# A nanobody against an HPt domain-containing protein

The target is an HPt domain-containing protein from a Deltaproteobacteria bacterium, possibly a single domain of it: MVSRYEKWEVGDYMKHFLTEAKKTKDKLFKDKFNALGENLEHLDVEFMRENGRCGAELGELMGDLHGIAARLGYCETERGYEGECRRLYADVDAAIEKTGHLEERCFI

The starting binder is a nanobody, numbered sequentially along its chain: QVQLQESGGGLVQAGGSLRLSCAASGNITSNYSMGWYRQAPGKEREFVAGIYRDYTYYADSVKGRFTISRDNAKNTVYLQMNSLKPEDTAVYYCAALDFSNFKNYWGQGTQVTVSS

Predicted structure:
């Protein structure tokens, strides 16, 4: 098995989040992960990586997606640890908002 | 240019403990994840534990037994390994995933051998 995270790109996070949205019974999480996954699907990652202004935004996004993926397992297996689940919701909401504005910031 | 140096590996009996250290030097940005991976002979390298900002996360096989921590003043990450089992025997690698530069950095590895 290829090592987790070390080779993950935006598309890997997108696939992961959409897969987890299909598995969860929590409608709120399902809606959030579907929204995030759809936003990630529309990003032009190659353009962003090669554009200096977008490169920094992409780097910050990659860190945020990594943090979300790292915490996801705790919330899905139970009602989650309440504090960690609330932080995950906030992190996902922030990522949805950020990804909704990235093209605008890259001057496409 | 980030260099990672692992230490703390060795031979230990099952049920015992070891603490690995990973010292980082060079130009690490503020947006990176530090972690531990391991590779047993004849197997693929696998994720063990990671720390990113205030998040820690673990492979299922080590949850409850291993703890990752960071000392930012020393730019060092630790892996406390308790209740060691023979299947934990591997070369343990420290990694830094630098999201701002889209680069990953690796140490040379440290051998952990757990005997029955």
């Amino acid at each position: 098995m290829v090592s987790r995270y070390e080779k993950w790109e935006v598309g890997d996070y997108m696939k992961h989040f959409l897969t987890e949205a299909k598995k969860t019974k929590d409608k709120l999480f399902k809606d959030k992960f579907n929204a995030l996954g759809e936003n990630l699907e529309h990003l032009d990652v190659e353009f962003m990586r090669e554009n200096g202004r977008c490169g920094a935004e992409l780097g910050e996004l990659m860190g945020d997606l990594h943090g979300i993926a790292a915490r996801l397992g705790y919330c899905e297996t139970e009602r989650g640890y309440e504090g960690e689940c609330r932080r995950l919701y906030a992190d996902v909401d922030a990522a949805i908002e950020k990804t909704g504005h990235l093209e605008e910031r890259c001057f496409i | 240019q980030v260099q990672l140096q692992e230490s703390g590996g060795g031979l230990v009996q099952a049920g015992g403990s070891l603490r690995l250290s990973c010292a980082a030097s060079g130009n690490i940005t503020s947006n990176y994840s530090m972690g531990w991976y391991r590779q047993a002979p004849g197997k693929e390298r696998e994720f063990v534990a990671g720390i990113y900002r205030d998040y820690t996360y673990y492979a299922d096989s080590v949850k409850g037994r291993f703890t990752i921590s960071r000392d930012n003043a020393k730019n060092t990450v630790y892996l406390q390994m308790n209740s060691l089992k023979p299947e934990d025997t591997a070369v343990y690698y420290c990694a830094a995933l630098d999201f701002s530069n889209f680069k990953n950095y690796w140490g040379q590895g440290t051998q952990v051998t757990v005997s029955s």

The site has two parts. On a helical face of the target, the small side chains of Gly59, Gly63, Gly67 and Ala70 leave room around His66 for the binder's CDRs. Beside it, the target's N-terminal loop, Ser3 to Glu6, meets the binder's framework and CDR3.

All structures and outcomes here are computed, and none has been checked by experiment. Each variant is made from the best design so far, the parent, and compared with it.

## The helical face and its edges

A binder with Asn31→Tyr and Asp54→Glu is predicted to be a far weaker hit than the parent. In CDR1, Asn31 hydrogen-bonds to the backbone of target Gly59, while Asp54 in CDR2 only grazes target Arg71. A tyrosine may be too long to keep that close backbone contact, but the variant has no reliable pose in which to check.

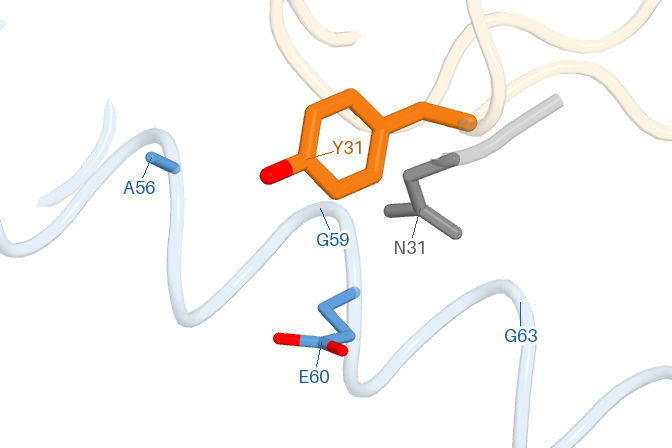
Asn31→Tyr near target Gly59, Glu60 and Gly63, with the old side chain gray, the new one orange and target residues blue. These views use one predicted model apiece and draw its polar contacts as dashes; some don't hold up in repeat predictions, and the text doesn't count them.

With Thr56→Tyr and Phe102→Pro, predicted binding goes down sharply. Thr56 merely brushes target Tyr74, but Phe102 in CDR3 lies against target Leu58 and Gly59. Proline would remove that aromatic surface and constrain the loop, which may be why no convincing complex emerges.

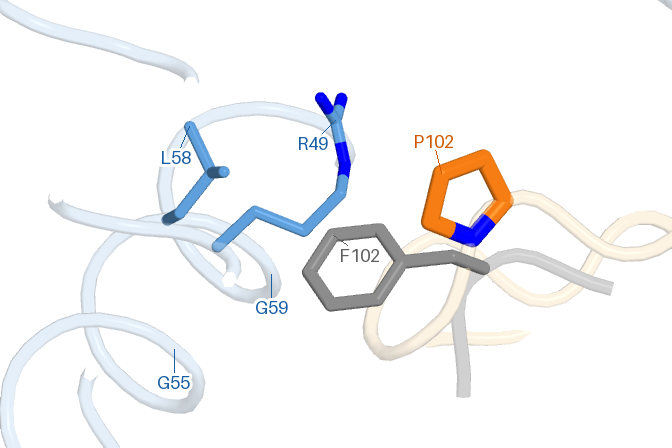
Phe102→Pro, overlaid on the parent's pose, near target Leu58 and Gly59.

Given Asn31→Leu, Asp54→Phe and Leu97→Met, the model expects greatly diminished binding. Leucine cannot replace the side-chain hydrogen bond to target Gly59, and methionine puts a more flexible chain where Leu97 rests on target Tyr5 and Glu6. Phe54 adds exposed bulk at the rim. With the pose uncertain, any of the three could be responsible.

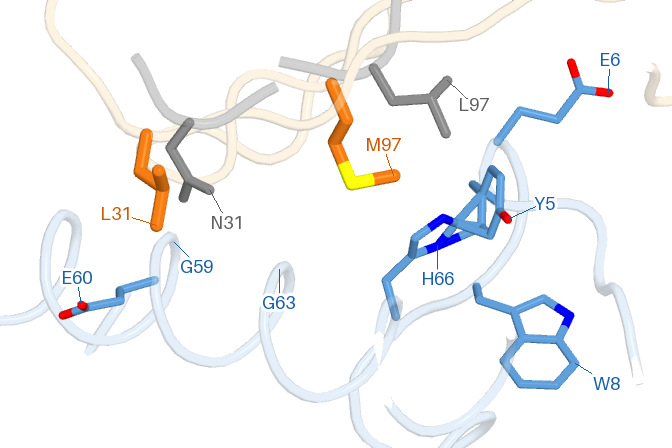
Leu97→Met and Asn31→Leu among target Tyr5, Glu6, Gly59 and His66.

The Ser33→Asn, Tyr57→Phe variant loses much of its predicted affinity and has no dependable pose. Both original residues hydrogen-bond to target His66, and Tyr57 also packs against target Tyr5, His66 and Ala70. Phenylalanine keeps the ring but lacks the hydroxyl, while asparagine needs more room than serine, so both bonds to the histidine are probably disturbed.

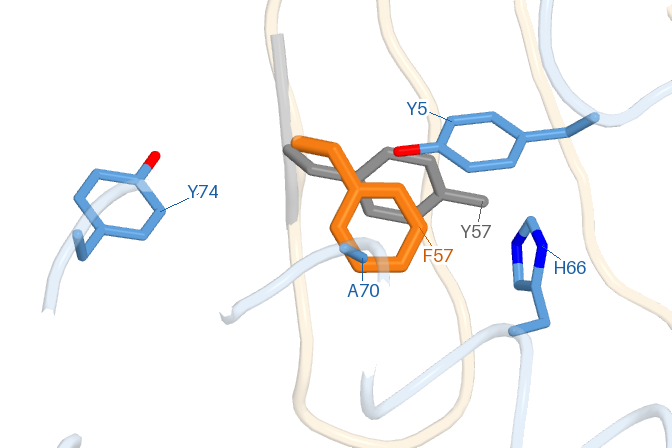
Tyr57→Phe, overlaid on the parent's pose, near target Tyr5, His66 and Ala70.

Applied together, Tyr55→Arg and Tyr58→Phe are predicted to be highly detrimental to binding. Tyr55 in CDR2 covers target Gly67 and Arg71 and hydrogen-bonds to target Asp91, whereas Tyr58 hardly reaches the target. The new arrangement is unresolved, but an arginine beside target Arg71 could suffer charge repulsion.

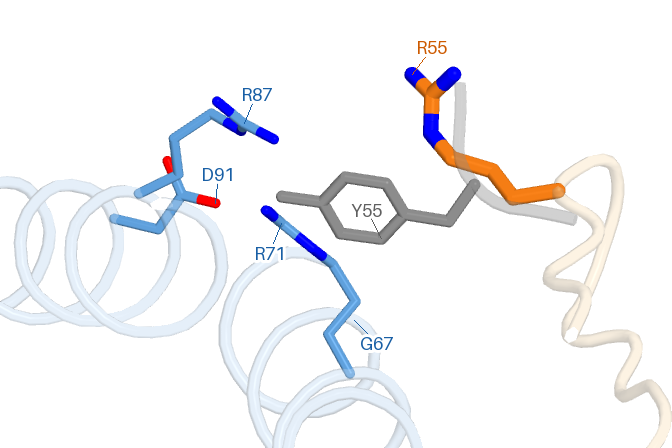
Tyr55→Arg near target Gly67, Arg71, Arg87 and Asp91.

A binder carrying Ser33→Gly, Thr56→Asp and Leu97→Gly comes out as a much weaker predicted hit, with no settled pose. The glycines remove the side chains that meet target His66 and the target's Tyr5–Glu6 stretch, likely weakening both parts of the site at once. Asp56 adds charge at a position with little contact.

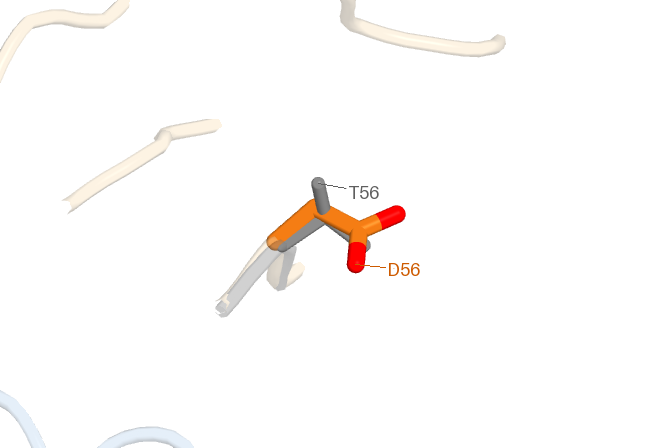
Thr56→Asp, overlaid on the parent's pose, with no target residue close enough to draw.

For Arg53→Gly, Tyr55→Arg and Phe102→Gly, computed binding drops steeply. The glycines give up a salt bridge to target Asp64 and the packing on target Leu58 and Gly59, and arginine is again placed by target Arg71. Each is a plausible cost, and the model cannot place the binder with confidence.

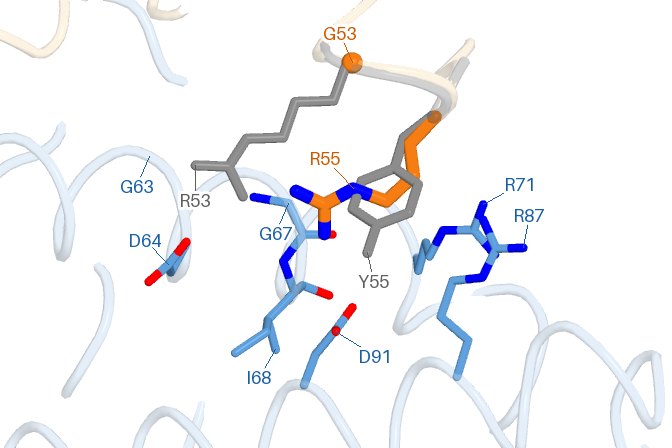
Tyr55→Arg and Arg53→Gly, overlaid on the parent's pose, near target Asp64, Gly67 and Arg71.

Given Tyr32→Phe, Met34→Leu and Tyr55→His, the model expects improved binding. His55 still packs on target Arg71, gives up the contacts with target Gly67 and Asp91, and hydrogen-bonds to target Glu84. A compact, largely neutral ring may suit this charged edge. Positions 32 and 34 make no persistent target contact before or after, though they could help shape CDR1, so the credit cannot be assigned to one edit.

The framework also adjusts: binder Tyr37 shifts its packing from target Ser3 to Glu6, binder Glu44 forms a salt bridge with target Arg4, and binder Phe47 gains a backbone hydrogen bond to target Ser3. This variant becomes the parent, carrying all three edits forward.

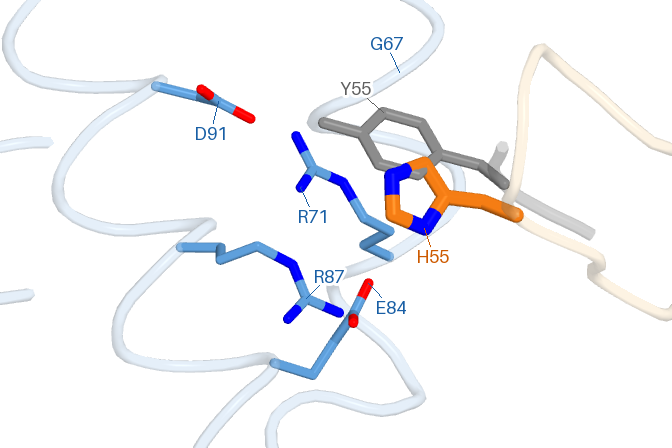
Tyr55→His near target Arg71, Glu84 and Asp91.

## The aromatic residues of CDR2 and CDR3

The His55→Pro, Phe102→Lys variant suffers a large loss of predicted affinity, and its pose is unreliable. Proline cannot reproduce the histidine's contacts with target Arg71 and Glu84. In this parent, Phe102 packs on target Arg49 as well as Leu58 and Gly59, so lysine would replace a ring with a positive charge beside another one.

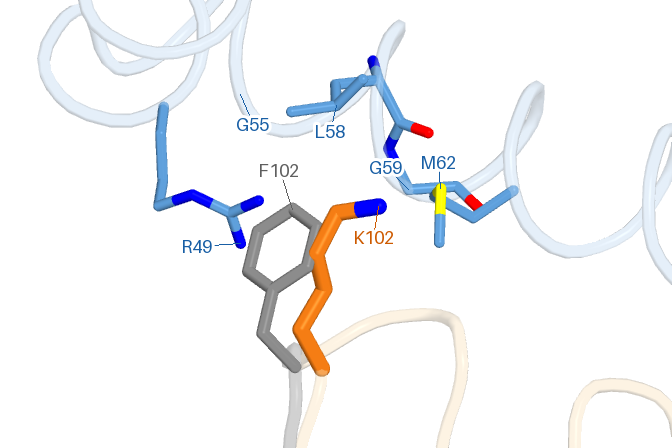
Phe102→Lys, overlaid on the parent's pose, near target Arg49, Leu58 and Gly59.

Applied to this parent, Tyr52→Gln and Phe99→Ile are predicted to be very damaging. Tyr52 lies across target Gly63, His66 and Gly67 and hydrogen-bonds to the Gly63 backbone, while Phe99 covers target Met62, Gly63 and His66. Glycines expose the helix backbone to flat rings, and neither replacement is likely to cover it as well. No clear pose remains.

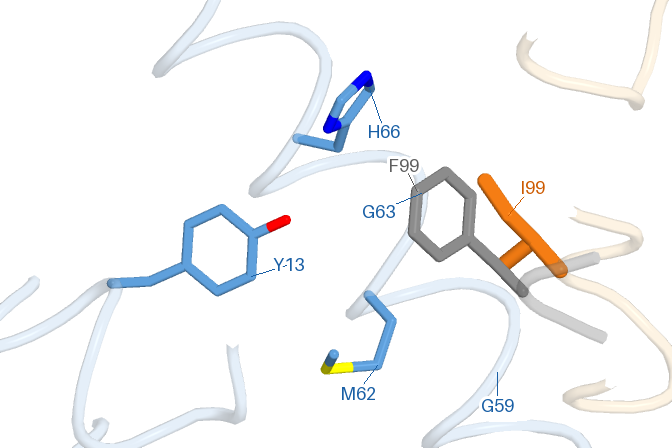
Phe99→Ile, overlaid on the parent's pose, near target Met62, Gly63 and His66.

A binder with Ser33→Ala, Tyr52→Met and Tyr57→Met is a weaker predicted hit than the parent, and it docks differently. Ala33 only skims target His66. Met52 packs on target Met62, Gly63 and His66, while Met57 moves to target Tyr13 and Ala69. Hydrophobic contact survives, but the two hydrogen bonds to His66 and the one to Gly63 are gone, suggesting that they help fix the binder's orientation.

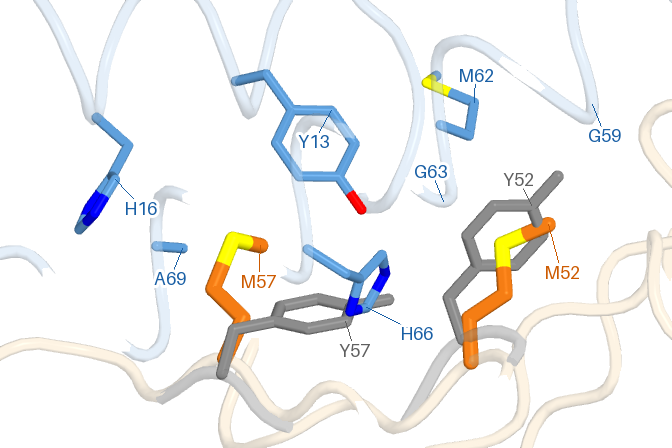
Tyr52→Met and Tyr57→Met, with the parent overlaid on the new pose, near target Tyr13, Met62, His66 and Ala69.

With Asp54→Gly and Tyr58→Trp, predicted binding goes up. Position 54 has no lasting target contact in either form, and position 58 trades a glancing touch on target Tyr74 for one on target Tyr81. These contacts do not explain the gain. Glycine might ease the CDR2 turn, or tryptophan might steady the rim, but neither is tested alone. Both edits pass into the new parent.

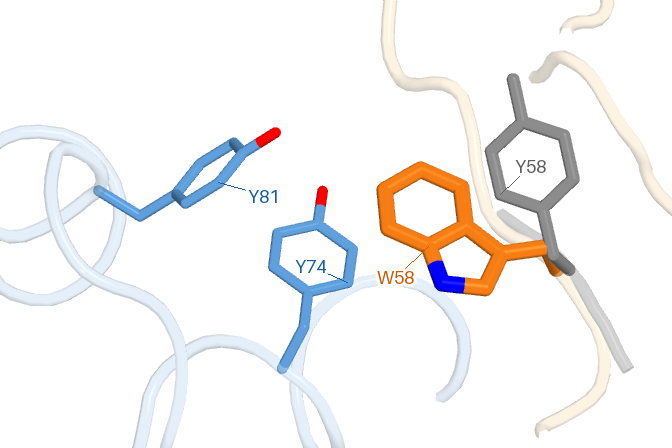
Tyr58→Trp near target Tyr74 and Tyr81.

## Around His66 and out to the N-terminal loop

Given Tyr52→Asp and Tyr57→Lys, expected binding is severely diminished. These tyrosines both pack on target His66 and anchor themselves with hydrogen bonds, to the target's Gly63 backbone and His66 respectively. Charged replacements would lose the ring packing and be costly to bury, which could explain the lack of a credible pose.

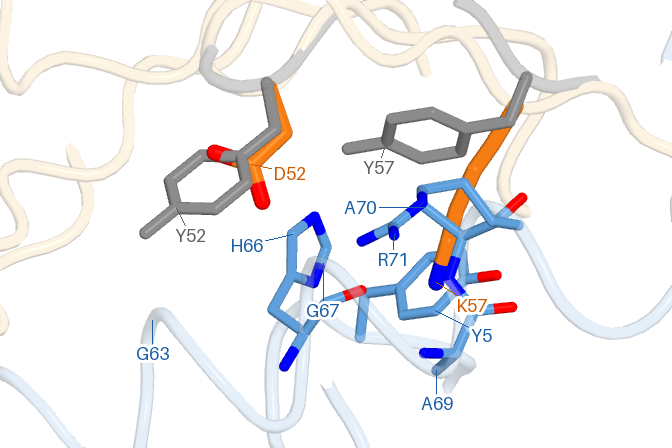
Tyr57→Lys and Tyr52→Asp, overlaid on the parent's pose, near target Tyr5, Gly63, His66 and Ala70.

The Asn31→Asp, Tyr52→Phe, Phe99→Tyr variant loses a great deal of modelled affinity and has no trustworthy pose. The shapes hardly change, but the polar groups do. Aspartate cannot donate a hydrogen bond to the target's Gly59 backbone and sits near target Glu60. Phe52 lacks the hydroxyl for target Gly63, and Tyr99 adds one near target Met62. Precise polar placement seems to matter, though the edits cannot be separated.

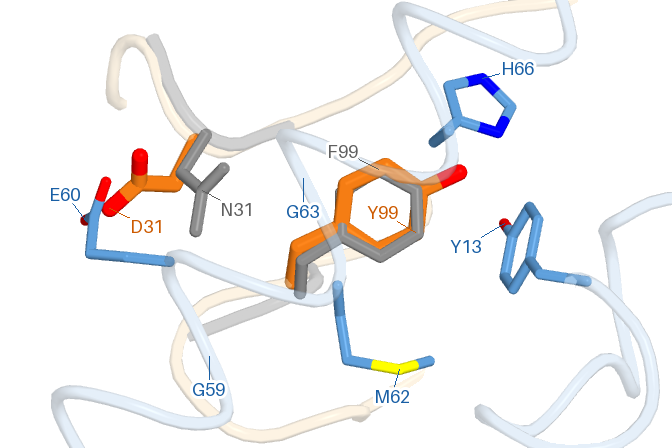
Phe99→Tyr and Asn31→Asp, overlaid on the parent's pose, near target Gly59, Glu60, Met62 and His66.

Together, Arg53→His, Tyr57→Trp and Phe102→Leu are predicted to be strongly detrimental. Arg53 now forms salt bridges with both target Glu60 and Asp64, which a shorter, mostly uncharged histidine is unlikely to keep. Tryptophan may crowd the space by target Tyr5 and His66, and leucine offers target Arg49 and Leu58 less surface. The resulting pose is too uncertain to tell.

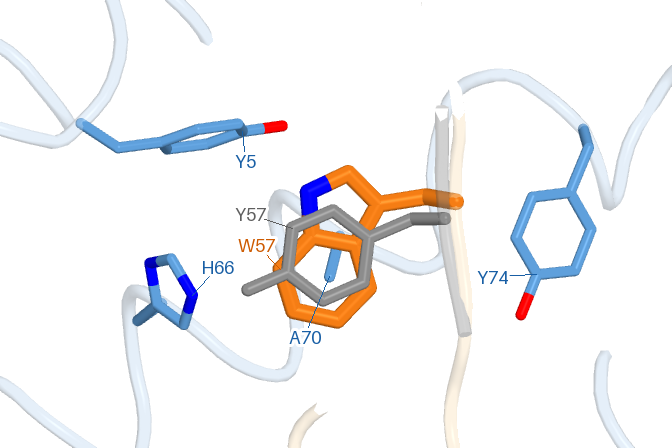
Tyr57→Trp, overlaid on the parent's pose, near target Tyr5, His66 and Ala70.

A binder with His55→Glu and Tyr57→Leu is predicted to be a far weaker hit, without a well-defined pose. In this parent, His55 packs on target Arg71 but no longer bonds to Glu84. Glutamate might pair with that arginine, yet any such benefit is not enough here. Leu57 lacks both the ring and the hydroxyl that engage target His66.

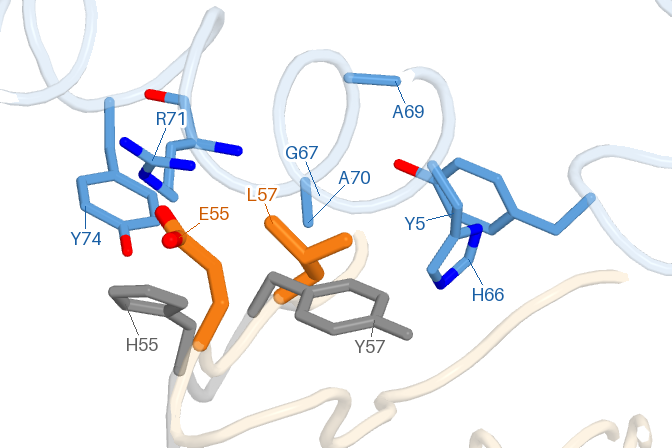
Tyr57→Leu and His55→Glu, overlaid on the parent's pose, near target Tyr5, His66 and Arg71.

For Asn31→His and Tyr57→Leu, computed binding again falls a long way and the pose is uncertain. Histidine can donate a hydrogen bond, but may not reach the target's Gly59 backbone as asparagine does. Two large losses now share Leu57, which points toward the missing tyrosine contacts at target His66 without ruling out the accompanying edits.

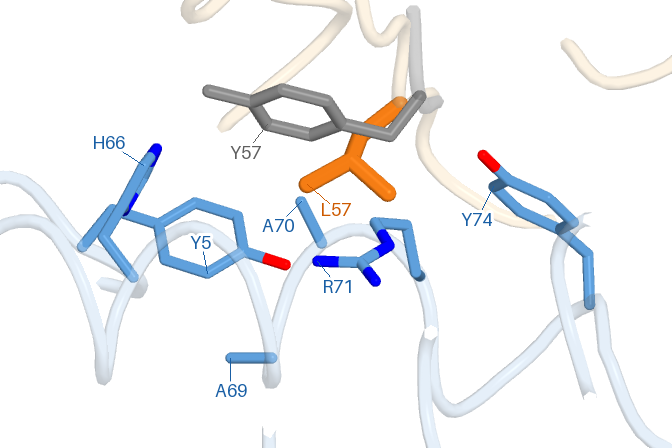
Tyr57→Leu, overlaid on the parent's pose, near target Tyr5, His66 and Ala70.

Given Ser100→Arg and Asn104→Tyr, the model expects markedly diminished binding and finds no convincing pose. Ser100 lightly touches target Gly59 and Glu60, where arginine could find an acidic partner but may lack room. Asn104 hydrogen-bonds to the backbone of target Glu6, a contact that a bulky tyrosine would probably disrupt.

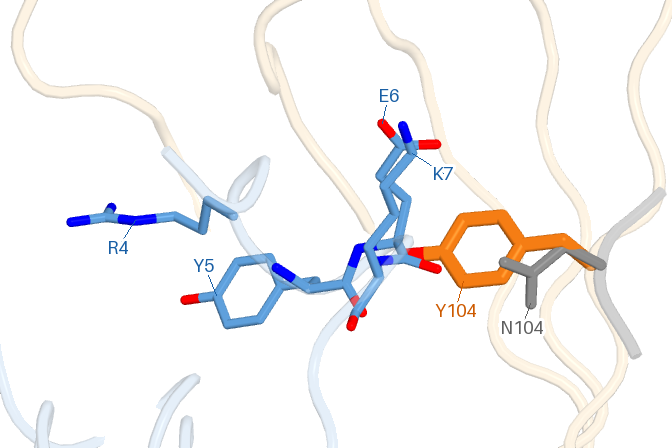
Asn104→Tyr near target Arg4, Tyr5, Glu6 and Lys7.

## The resulting complex

The best design overall carries Tyr32→Phe, Met34→Leu, Asp54→Gly, Tyr55→His and Tyr58→Trp: QVQLQESGGGLVQAGGSLRLSCAASGNITSNFSLGWYRQAPGKEREFVAGIYRGHTYWADSVKGRFTISRDNAKNTVYLQMNSLKPEDTAVYYCAALDFSNFKNYWGQGTQVTVSS

It is predicted to bind far better than the starting nanobody, with a confidently modelled interface. The central contacts are preserved, and binder Lys63 also forms a salt bridge with target Glu78.

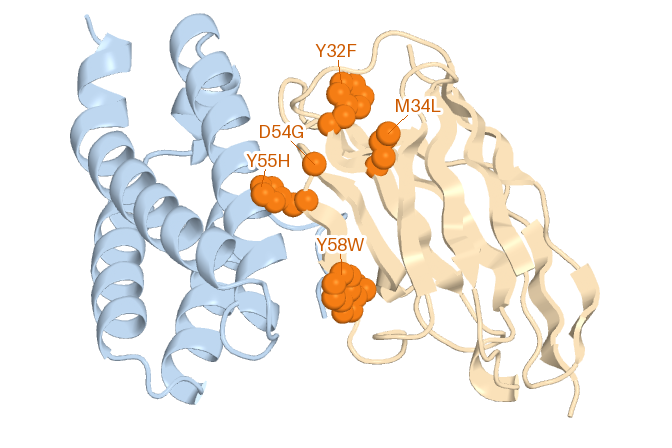
The final complex, with the target pale blue, the binder pale orange and the side chains that differ from the start as orange spheres.

## What this target wants

The predictions favor flat aromatic side chains over the target's glycine-rich helix: binder Tyr52 and Tyr57, whose hydroxyls can bond to target Gly63 and His66, and binder Phe99 and Phe102, which cover the stretch from target Leu58 to His66. Small polar residues complete the fit, with binder Ser33 at target His66 and binder Asn31 at the target's Gly59 backbone. Binder Arg53 supplies a long positive side chain for target Glu60 and Asp64.

At the target's N-terminal loop, the favored designs keep binder Phe47 and Leu97 against Tyr5, and surround Glu6 with binder Tyr37, Arg45, Asn104 and Trp106.

Because every variant combines edits, these preferences are inferences. The predicted gains come with changes at the binder's rim or away from the target: histidine at 55, glycine at 54, tryptophan at 58, and conservative swaps at 32 and 34. The predictions argue against removing the central rings or their hydroxyls, burying charge near target His66, enlarging the small hydrogen-bonding residues, or placing positive side chains beside target Arg49 and Arg71.